A leucine on a loop, right beside an isoleucine, is the landmark of this site on a bacterial secretion system C-terminal sorting domain-containing protein. The neighbouring strands offer a mix of hydrophobic, polar and charged side chains.

Target sequence: MEEVFNYEIGAYPNPFNPSTTIRYQIPEDGMVTLMVYDILGREVKTLVNNFKTKGRYEVTFDASNFASGLYIYEITSGSYKASKKMTLIK

Starting design, a helical minibinder of 69 residues: MSELLAELERLVRRVRAALPPEEREDPALLRRFVRRNGALFARLEDFLDRMGGEDISEYLRVVRRIARQ

The two are predicted to dock like this:
Amino acid sequence: MEEVFNYEIGAYPNPFNPSTTIRYQIPEDGMVTLMVYDILGREVKTLVNNFKTKGRYEVTFDASNFASGLYIYEITSGSYKASKKMTLIK
Amino acid sequence: MSELLAELERLVRRVRAALPPEEREDPALLRRFVRRNGALFARLEDFLDRMGGEDISEYLRVVRRIARQ
């Protein structure tokens, strides 16, 4: 590899209204799943569920139809798994 | 954390058992229930605000299990 990427994920802006961009980095090719859940663990939206090559990515979460509150997004890529929270303020 | 999540699990199970079958899977009912029990869910949000990613993943695993039941 000419450059070492780390896995990285974050939502910008946070807090957000009503949309945020989730930026993530994939250091190796593989299947990527990016899910948004509410605080009760119910699936709100699948943002990514496909193969991704090494690189930097963005995906928009539009929460126009959702209630204000705390949401959790989770990325899974190979053995990497991370969850973070984001806050919708309407 | 595990005590707070156990409290949440017991409460959710009790409420679901009291609902007619056709209402048990209505996401709007659960959101209304969360609003009506706001102190518990405010505590959960507060814990999530303080947690690192591994703790958030553990929280998610527990609540997802409850949601599938």

None of these binders has been made or tested, so all structures and binding effects are predictions.

At the start, the binder's fourth and fifth helices meet the target's loop at Ile39 and Leu40 and reach across its strands at Tyr37, Leu70, Ile72 and Ser83 to Lys85. Each variant is made from the best design so far and compared with it. Mutations always refer to the binder.

## Variant 1

Binder Pro27, in a loop, grazes target Arg42, while Leu48 in the fourth helix rests on target Ile39 and Leu70. What does P27I/L48N do?

Predicted affinity falls sharply, and no reliable bound pose emerges. Polar asparagine probably suits the hydrophobic patch poorly, though losing the loop's proline may also matter.

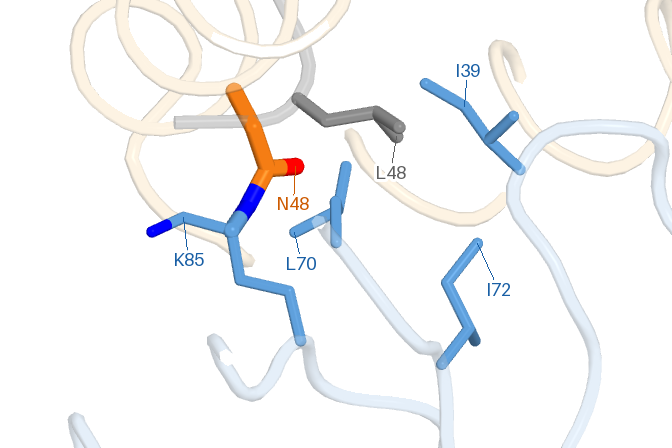
L48N beside target Ile39, Leu70, Ile72 and Lys85, with the old side chain gray, the new one orange and target residues blue. Here and below, any dashes link polar atoms that lie close in one sampled model; some don't hold up in repeat predictions, and the text doesn't count them.

## Variant 2

Binder Glu45 lies against target Ile39, Asp49 against target Lys85, and Ile56 against target Ile72, Ser83 and Lys84. How does E45Y/D49T/I56V fare?

Predicted binding is about the same, and the starting design stays. The tyrosine adds target Leu70, and the valine keeps its partners and gains a backbone hydrogen bond with target Ser83. These gains may be offset, since the threonine hardly reaches target Lys85 and binder Ser57 loses its hydrogen bond.

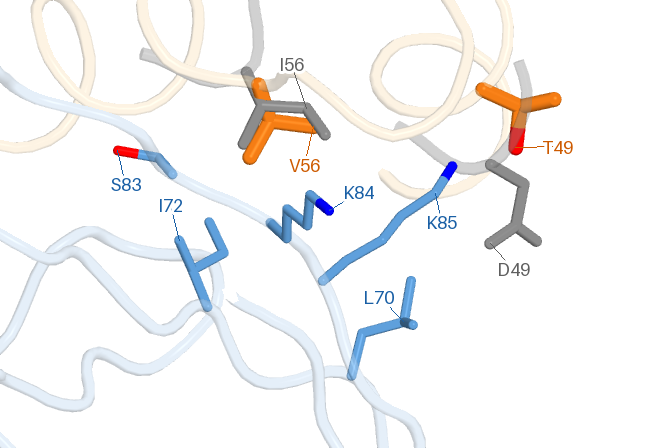
I56V and D49T near target Ile72, Ser83, Lys84 and Lys85.

## Variant 3

What follows from L30S/L60Y, given that binder Leu30 touches target Leu40, and Leu60 in the fifth helix covers target Tyr37, Ile72 and Glu74?

Predicted affinity holds level, so neither mutation is kept. The serine gives up target Leu40, while the tyrosine trades target Ile72 for Ser83 and hydrogen-bonds to Glu74. The binder also shifts on the target, making the two effects hard to separate.

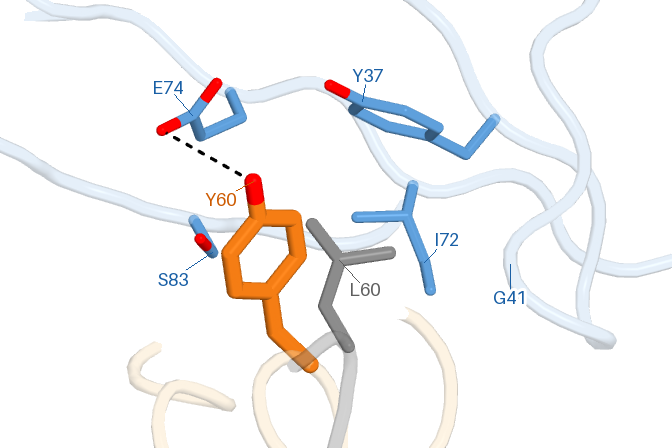
L60Y with target Tyr37, Ile72, Glu74 and Ser83.

## Variant 4

Binder Tyr59 sits on target Ile39 and Ile72 and hydrogen-bonds to the Ile39 backbone. What happens in P27W/Y59W/L60F, which also replaces the proline near target Arg42 and the leucine over target Tyr37?

This is expected to be a much weaker binder, with no dependable placement on the target. Tryptophan lacks tyrosine's hydroxyl, and larger rings may crowd the interface, but no single mutation can be blamed.

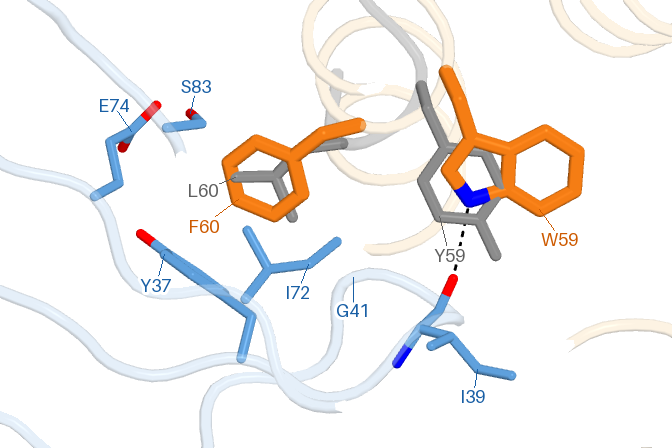
Y59W and L60F among target Tyr37, Ile39, Ile72 and Glu74.

## Variant 5

Binder Leu44 has no consistent target contact, and Gly53 in the fifth helix only brushes target Ser83. What is the effect of L44V/G53Y?

The pair is predicted to impair binding, and the pose becomes uncertain. A ring may not fit where glycine sat, or valine, a poorer helix former than leucine, may unsettle the fourth helix.

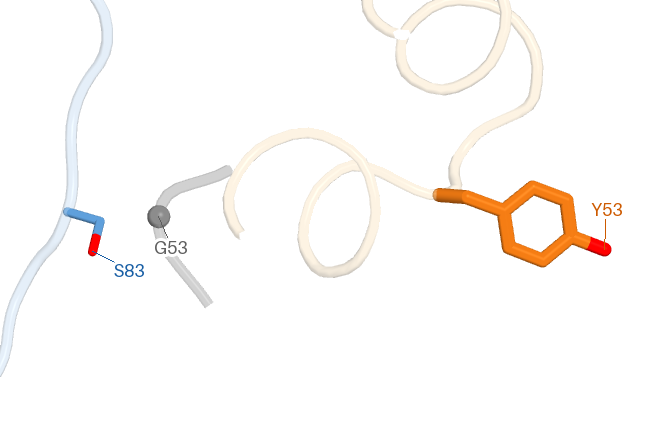
G53Y near target Ser83, with the variant laid onto the earlier design's pose.

## Variant 6

Binder Arg64 lies along target Tyr37, hydrogen-bonds to the target's Gly41 backbone and forms a salt bridge with its Glu43. Binder Gly53 skims target Ser83, and Ala67 skims the target's loop. How does G53D/R64M/A67M compare?

Predicted affinity rises, and this becomes the best design so far. Binder Asp53 meets target Lys84, Met64 stays on target Tyr37 and Gly41, and Met67 lightly touches target Leu40. Binder Leu44 also gains target Ile39. The arginine's polar bonds appear dispensable here, and an acid near a lysine may help, but the three mutations share the credit.

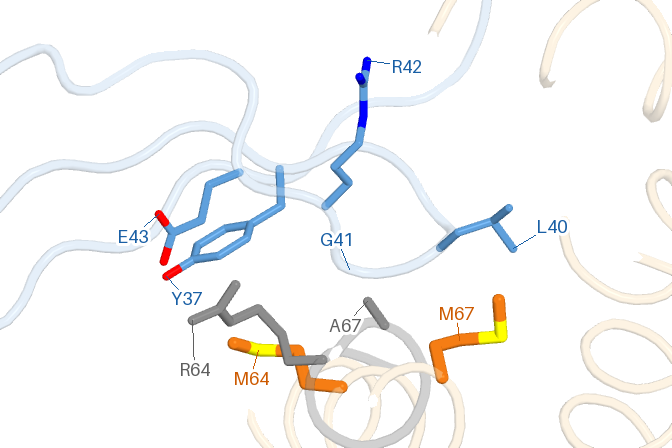
R64M and A67M beside target Tyr37, Leu40, Gly41, Arg42 and Glu43.

## Variant 7

Binder Leu48 now nestles against target Leu70, Ile72 and Lys85. What does L48D do on its own?

A weaker binder is expected. The aspartate keeps target Leu70 and the backbone hydrogen bond to Lys85, but loses the packing against Ile72 and Lys85. A short, charged side chain is probably costly to bury on this largely hydrophobic patch.

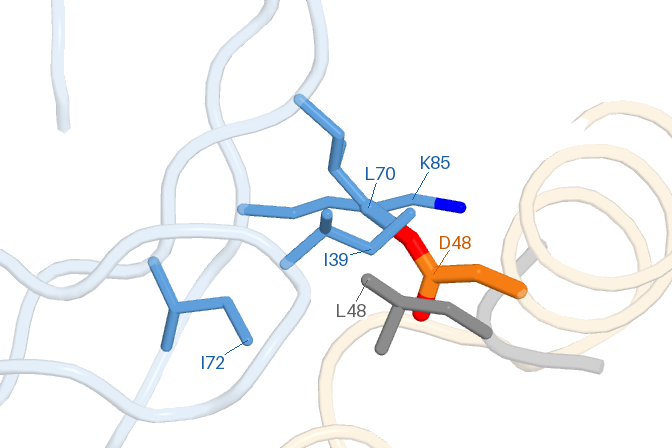
L48D facing target Ile39, Leu70, Ile72 and Lys85.

## Variant 8

Binder Asp53 leans on target Lys84. How does the design respond to D53Y?

Predicted affinity falls steeply, and the binder cannot be placed with confidence. As in the earlier variant with tyrosine here, a bulky ring may lack room, and this time a negative charge is lost as well.

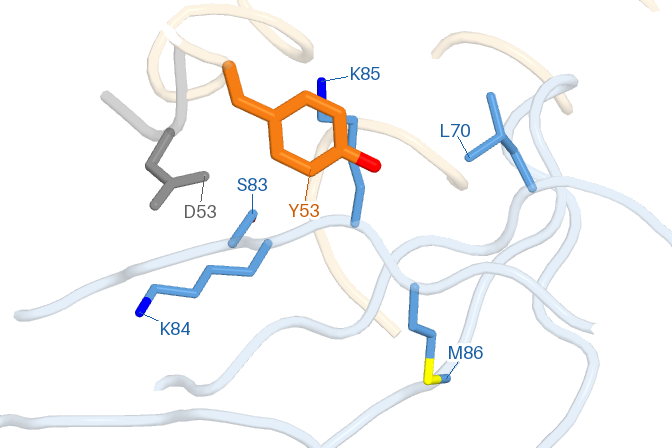
D53Y near target Ser83, Lys84 and Lys85, with the variant laid onto the earlier design's pose.

## Variant 9

Binder Phe41 covers target Ile39 and Leu40 from the fourth helix, and Val63 meets target Leu40 from the fifth. What comes of F41G/V63A?

Together they are predicted to impair binding. Both new residues make only glancing contact with the loop, although binder Val15 now reaches target Leu40. Lost hydrophobic cover is the likely cause, and glycine may also loosen its helix.

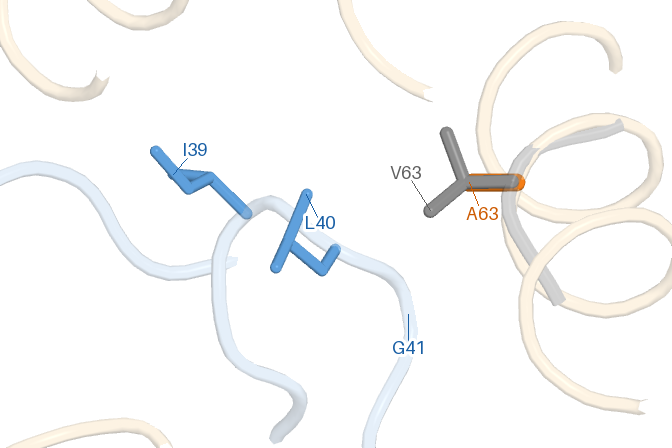
V63A opposite target Ile39, Leu40 and Gly41.

## Variant 10

Binder Ile56, in the fifth helix, now contacts target Ile72, Ser83 and Lys85. Where does I56T take the design?

It is expected to be a stronger binder, and the mutation is carried forward. Threonine touches target Ile72, Ser83 and Lys84, and binder Ser57 gains a backbone hydrogen bond with target Ser83. A smaller, partly polar side chain may let the helix settle against this strand. Valine brought no net gain earlier, but came with other mutations.

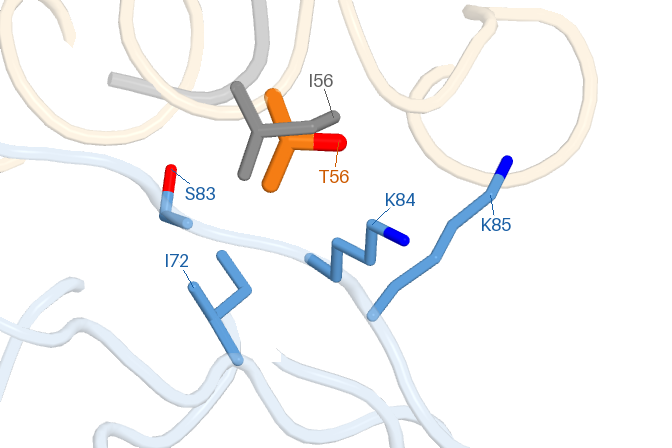
I56T with target Ile72, Ser83, Lys84 and Lys85.

## Variant 11

Binder Asp49 has a backbone hydrogen bond to target Lys85, Thr56 rests on target Ile72, Ser83 and Lys84, and Ser57 hydrogen-bonds to target Ser83. What does D49M/T56Y/S57R bring?

Predicted affinity falls. The methionine reaches target Leu70 and Lys85, the tyrosine leaves target Ile72 and bonds to Lys85, and the arginine turns to target Lys81. The hydrogen bonds to target Ser83 vanish, as do those from binder Leu48 and Met51 to target Lys85, suggesting that the larger side chains disrupt a close fit.

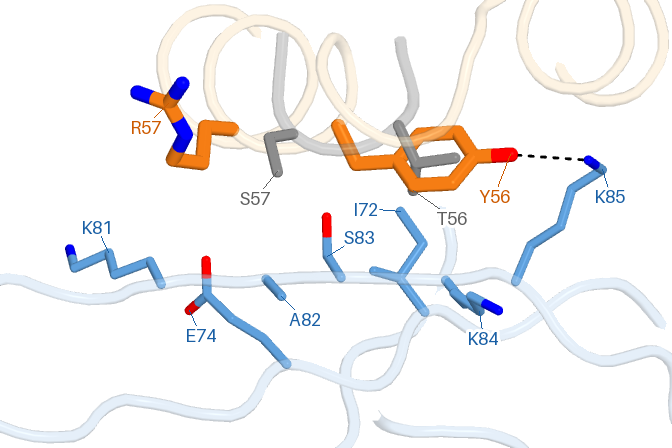
T56Y and S57R along target Ile72, Lys81, Ser83 and Lys85.

## Variant 12

Binder Leu44 touches target Ile39, Asp53 target Lys84, and Leu60 target Tyr37 and Ile72. How does L44Q/D53W/L60Y turn out?

It is predicted to impair binding severely, leaving no trustworthy pose. Since L60Y was tolerated in an earlier pairing and tyrosine at position 53 was not, the tryptophan is a plausible culprit, though polar glutamine beside target Ile39 could contribute.

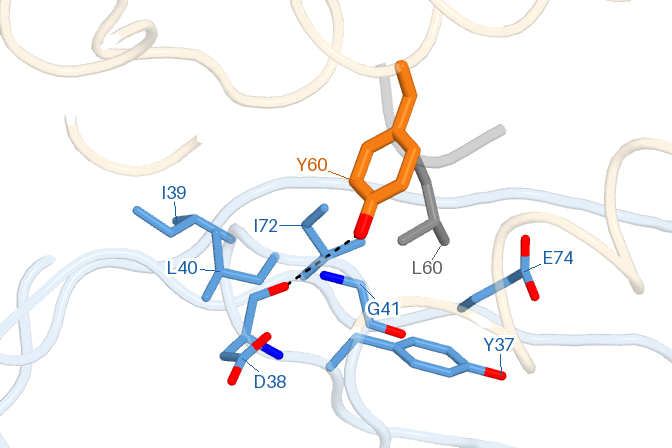
L60Y amid target Tyr37, Ile39, Ile72 and Glu74.

## Variant 13

Binder Leu19 and Met51 both lie in loops, the first without a lasting target contact and the second with a backbone hydrogen bond to target Lys85. What results from L19M/M51L?

The exchange is predicted to improve binding, and both mutations join the best design so far. Binder Met19 reaches target Leu40, and Leu51 keeps the backbone bond. Binder Glu23 and Pro27 take over from Leu30 at target Arg42, Phe41 moves from target Leu40 to Ile39, and binder Ser57 loses a backbone bond. Better enclosure of the target's loop may explain the gain, although neither mutation is tried alone.

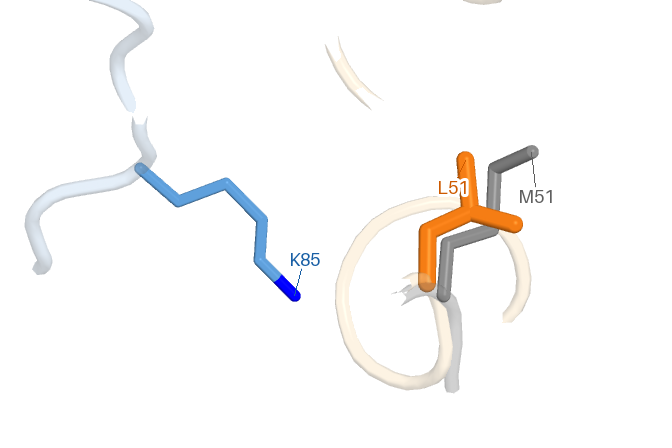
M51L next to target Lys85.

## Variant 14

Binder Glu23 makes a backbone hydrogen bond to target Arg42, Phe41 lies on target Ile39, and Ser57 bonds to both backbone and side chain of target Ser83. What is expected of E23D/F41P/S57A?

The prediction is a weaker binder. All three replacements scarcely touch those partners, and binder Leu44 and Glu45 also leave target Ile39, despite new bonds elsewhere to target Arg42 and Leu70. Alanine has no hydroxyl to offer, and proline probably distorts the fourth helix.

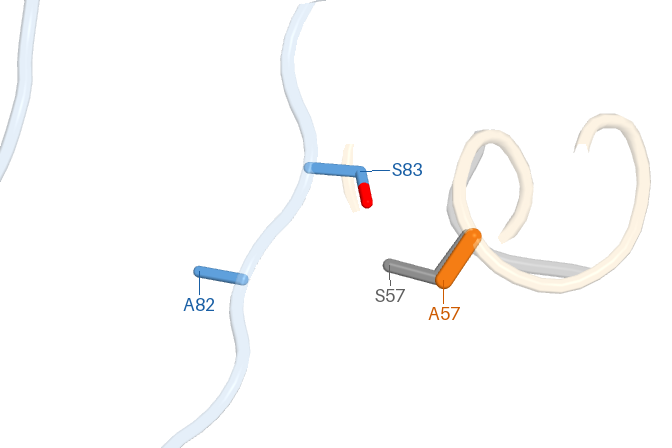
S57A beside target Ala82 and Ser83.

## Variant 15

Binder Asp53 contacts target Lys84, whereas Arg61, further along the fifth helix, has no regular target partner. How does D53Q/R61W perform?

Predicted affinity falls by a wide margin. The tryptophan hydrogen-bonds to target Glu74 and lies on Lys81 and Ala82, but the glutamine disengages. Binder Glu23 and Leu51 lose their backbone bonds, and Thr56 loses target Ile72. Either removing the aspartate or accommodating the ring may disturb the wider fit.

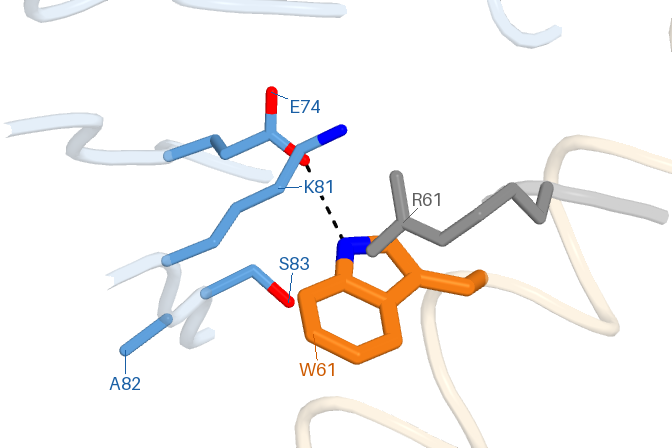
R61W near target Glu74, Lys81, Ala82 and Ser83.

## Variant 16

Binder Asp49, in the fourth helix, has a backbone hydrogen bond to target Lys85. What does D49A do?

Predicted affinity is essentially unchanged, and the mutation is not kept. Alanine makes the same bond, and binder Asp53 gains a salt bridge with target Lys84. Position 49 seems to contribute mainly through its backbone.

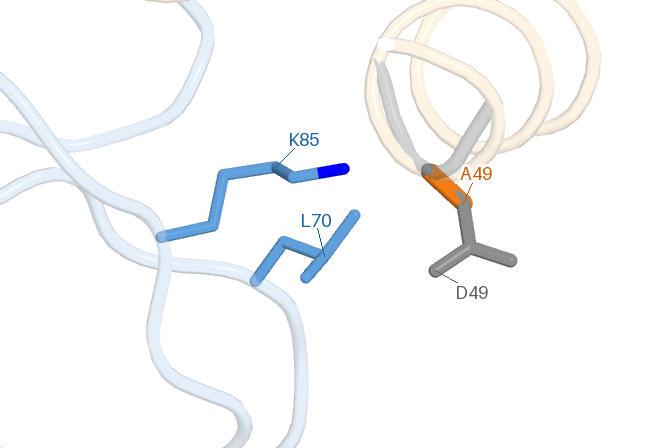
D49A with target Leu70 and Lys85.

## Variant 17

Binder Met67, near the end of the fifth helix, now rests on target Leu40. What happens with M67F?

This mutation is predicted to impair binding. Phenylalanine still meets target Leu40, and binder Asp53 gains a salt bridge with target Lys84, so the contacts do not explain the decline.

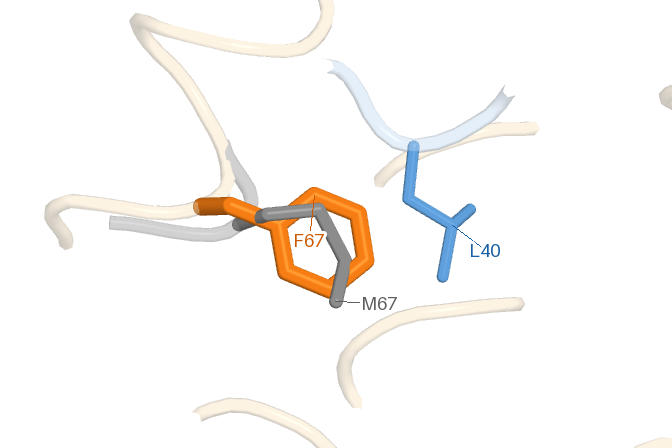
M67F against target Leu40.

## The resulting design

The best design overall is variant 13, carrying L19M/M51L/G53D/I56T/R64M/A67M. It is expected to be a much stronger binder than the starting design, and its interface is modelled with confidence.

Final sequence: MSELLAELERLVRRVRAAMPPEEREDPALLRRFVRRNGALFARLEDFLDRLGDEDTSEYLRVVMRIMRQ

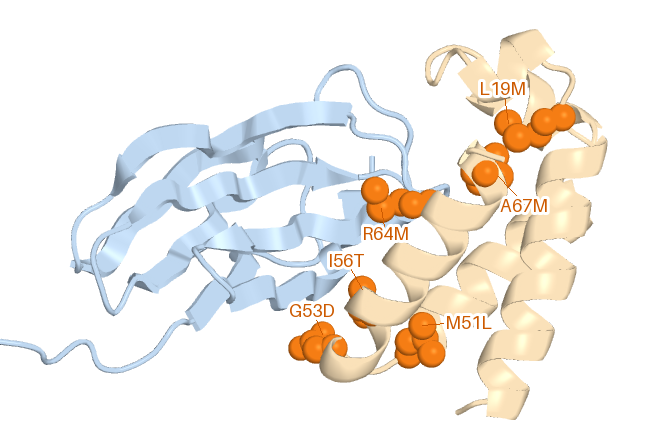
The final complex, with the target pale blue, the binder pale orange and side chains that differ from the start as orange spheres.

## What the target favors

The predictions favor hydrophobic cover around the target's Ile39 and Leu40, supplied by binder Met19, Phe41, Leu44, Val63 and Met67. Binder Leu48 extends that cover to target Leu70 and Ile72, while Leu60 and Met64 lie over target Tyr37. Binder Tyr59 combines packing with a hydrogen bond to the target's Ile39 backbone.

Along target Ser83 to Lys85, they favor small polar side chains on the binder: aspartate at 53, threonine at 56 and serine at 57, with backbone hydrogen bonds from positions 48, 49 and 51. Single mutations support binder Leu48, Asp53, Thr56 and Met67 over the alternatives tried alone, and position 49 tolerates alanine. The other preferences rest on contacts and combined mutations.

The predictions argue against a charge like aspartate's at binder position 48, aromatic rings at 53 and phenylalanine at 67. Less directly, they disfavor bulk at 56 and 57, losing the hydroxyls at 57 and 59, and glycine or proline at 41.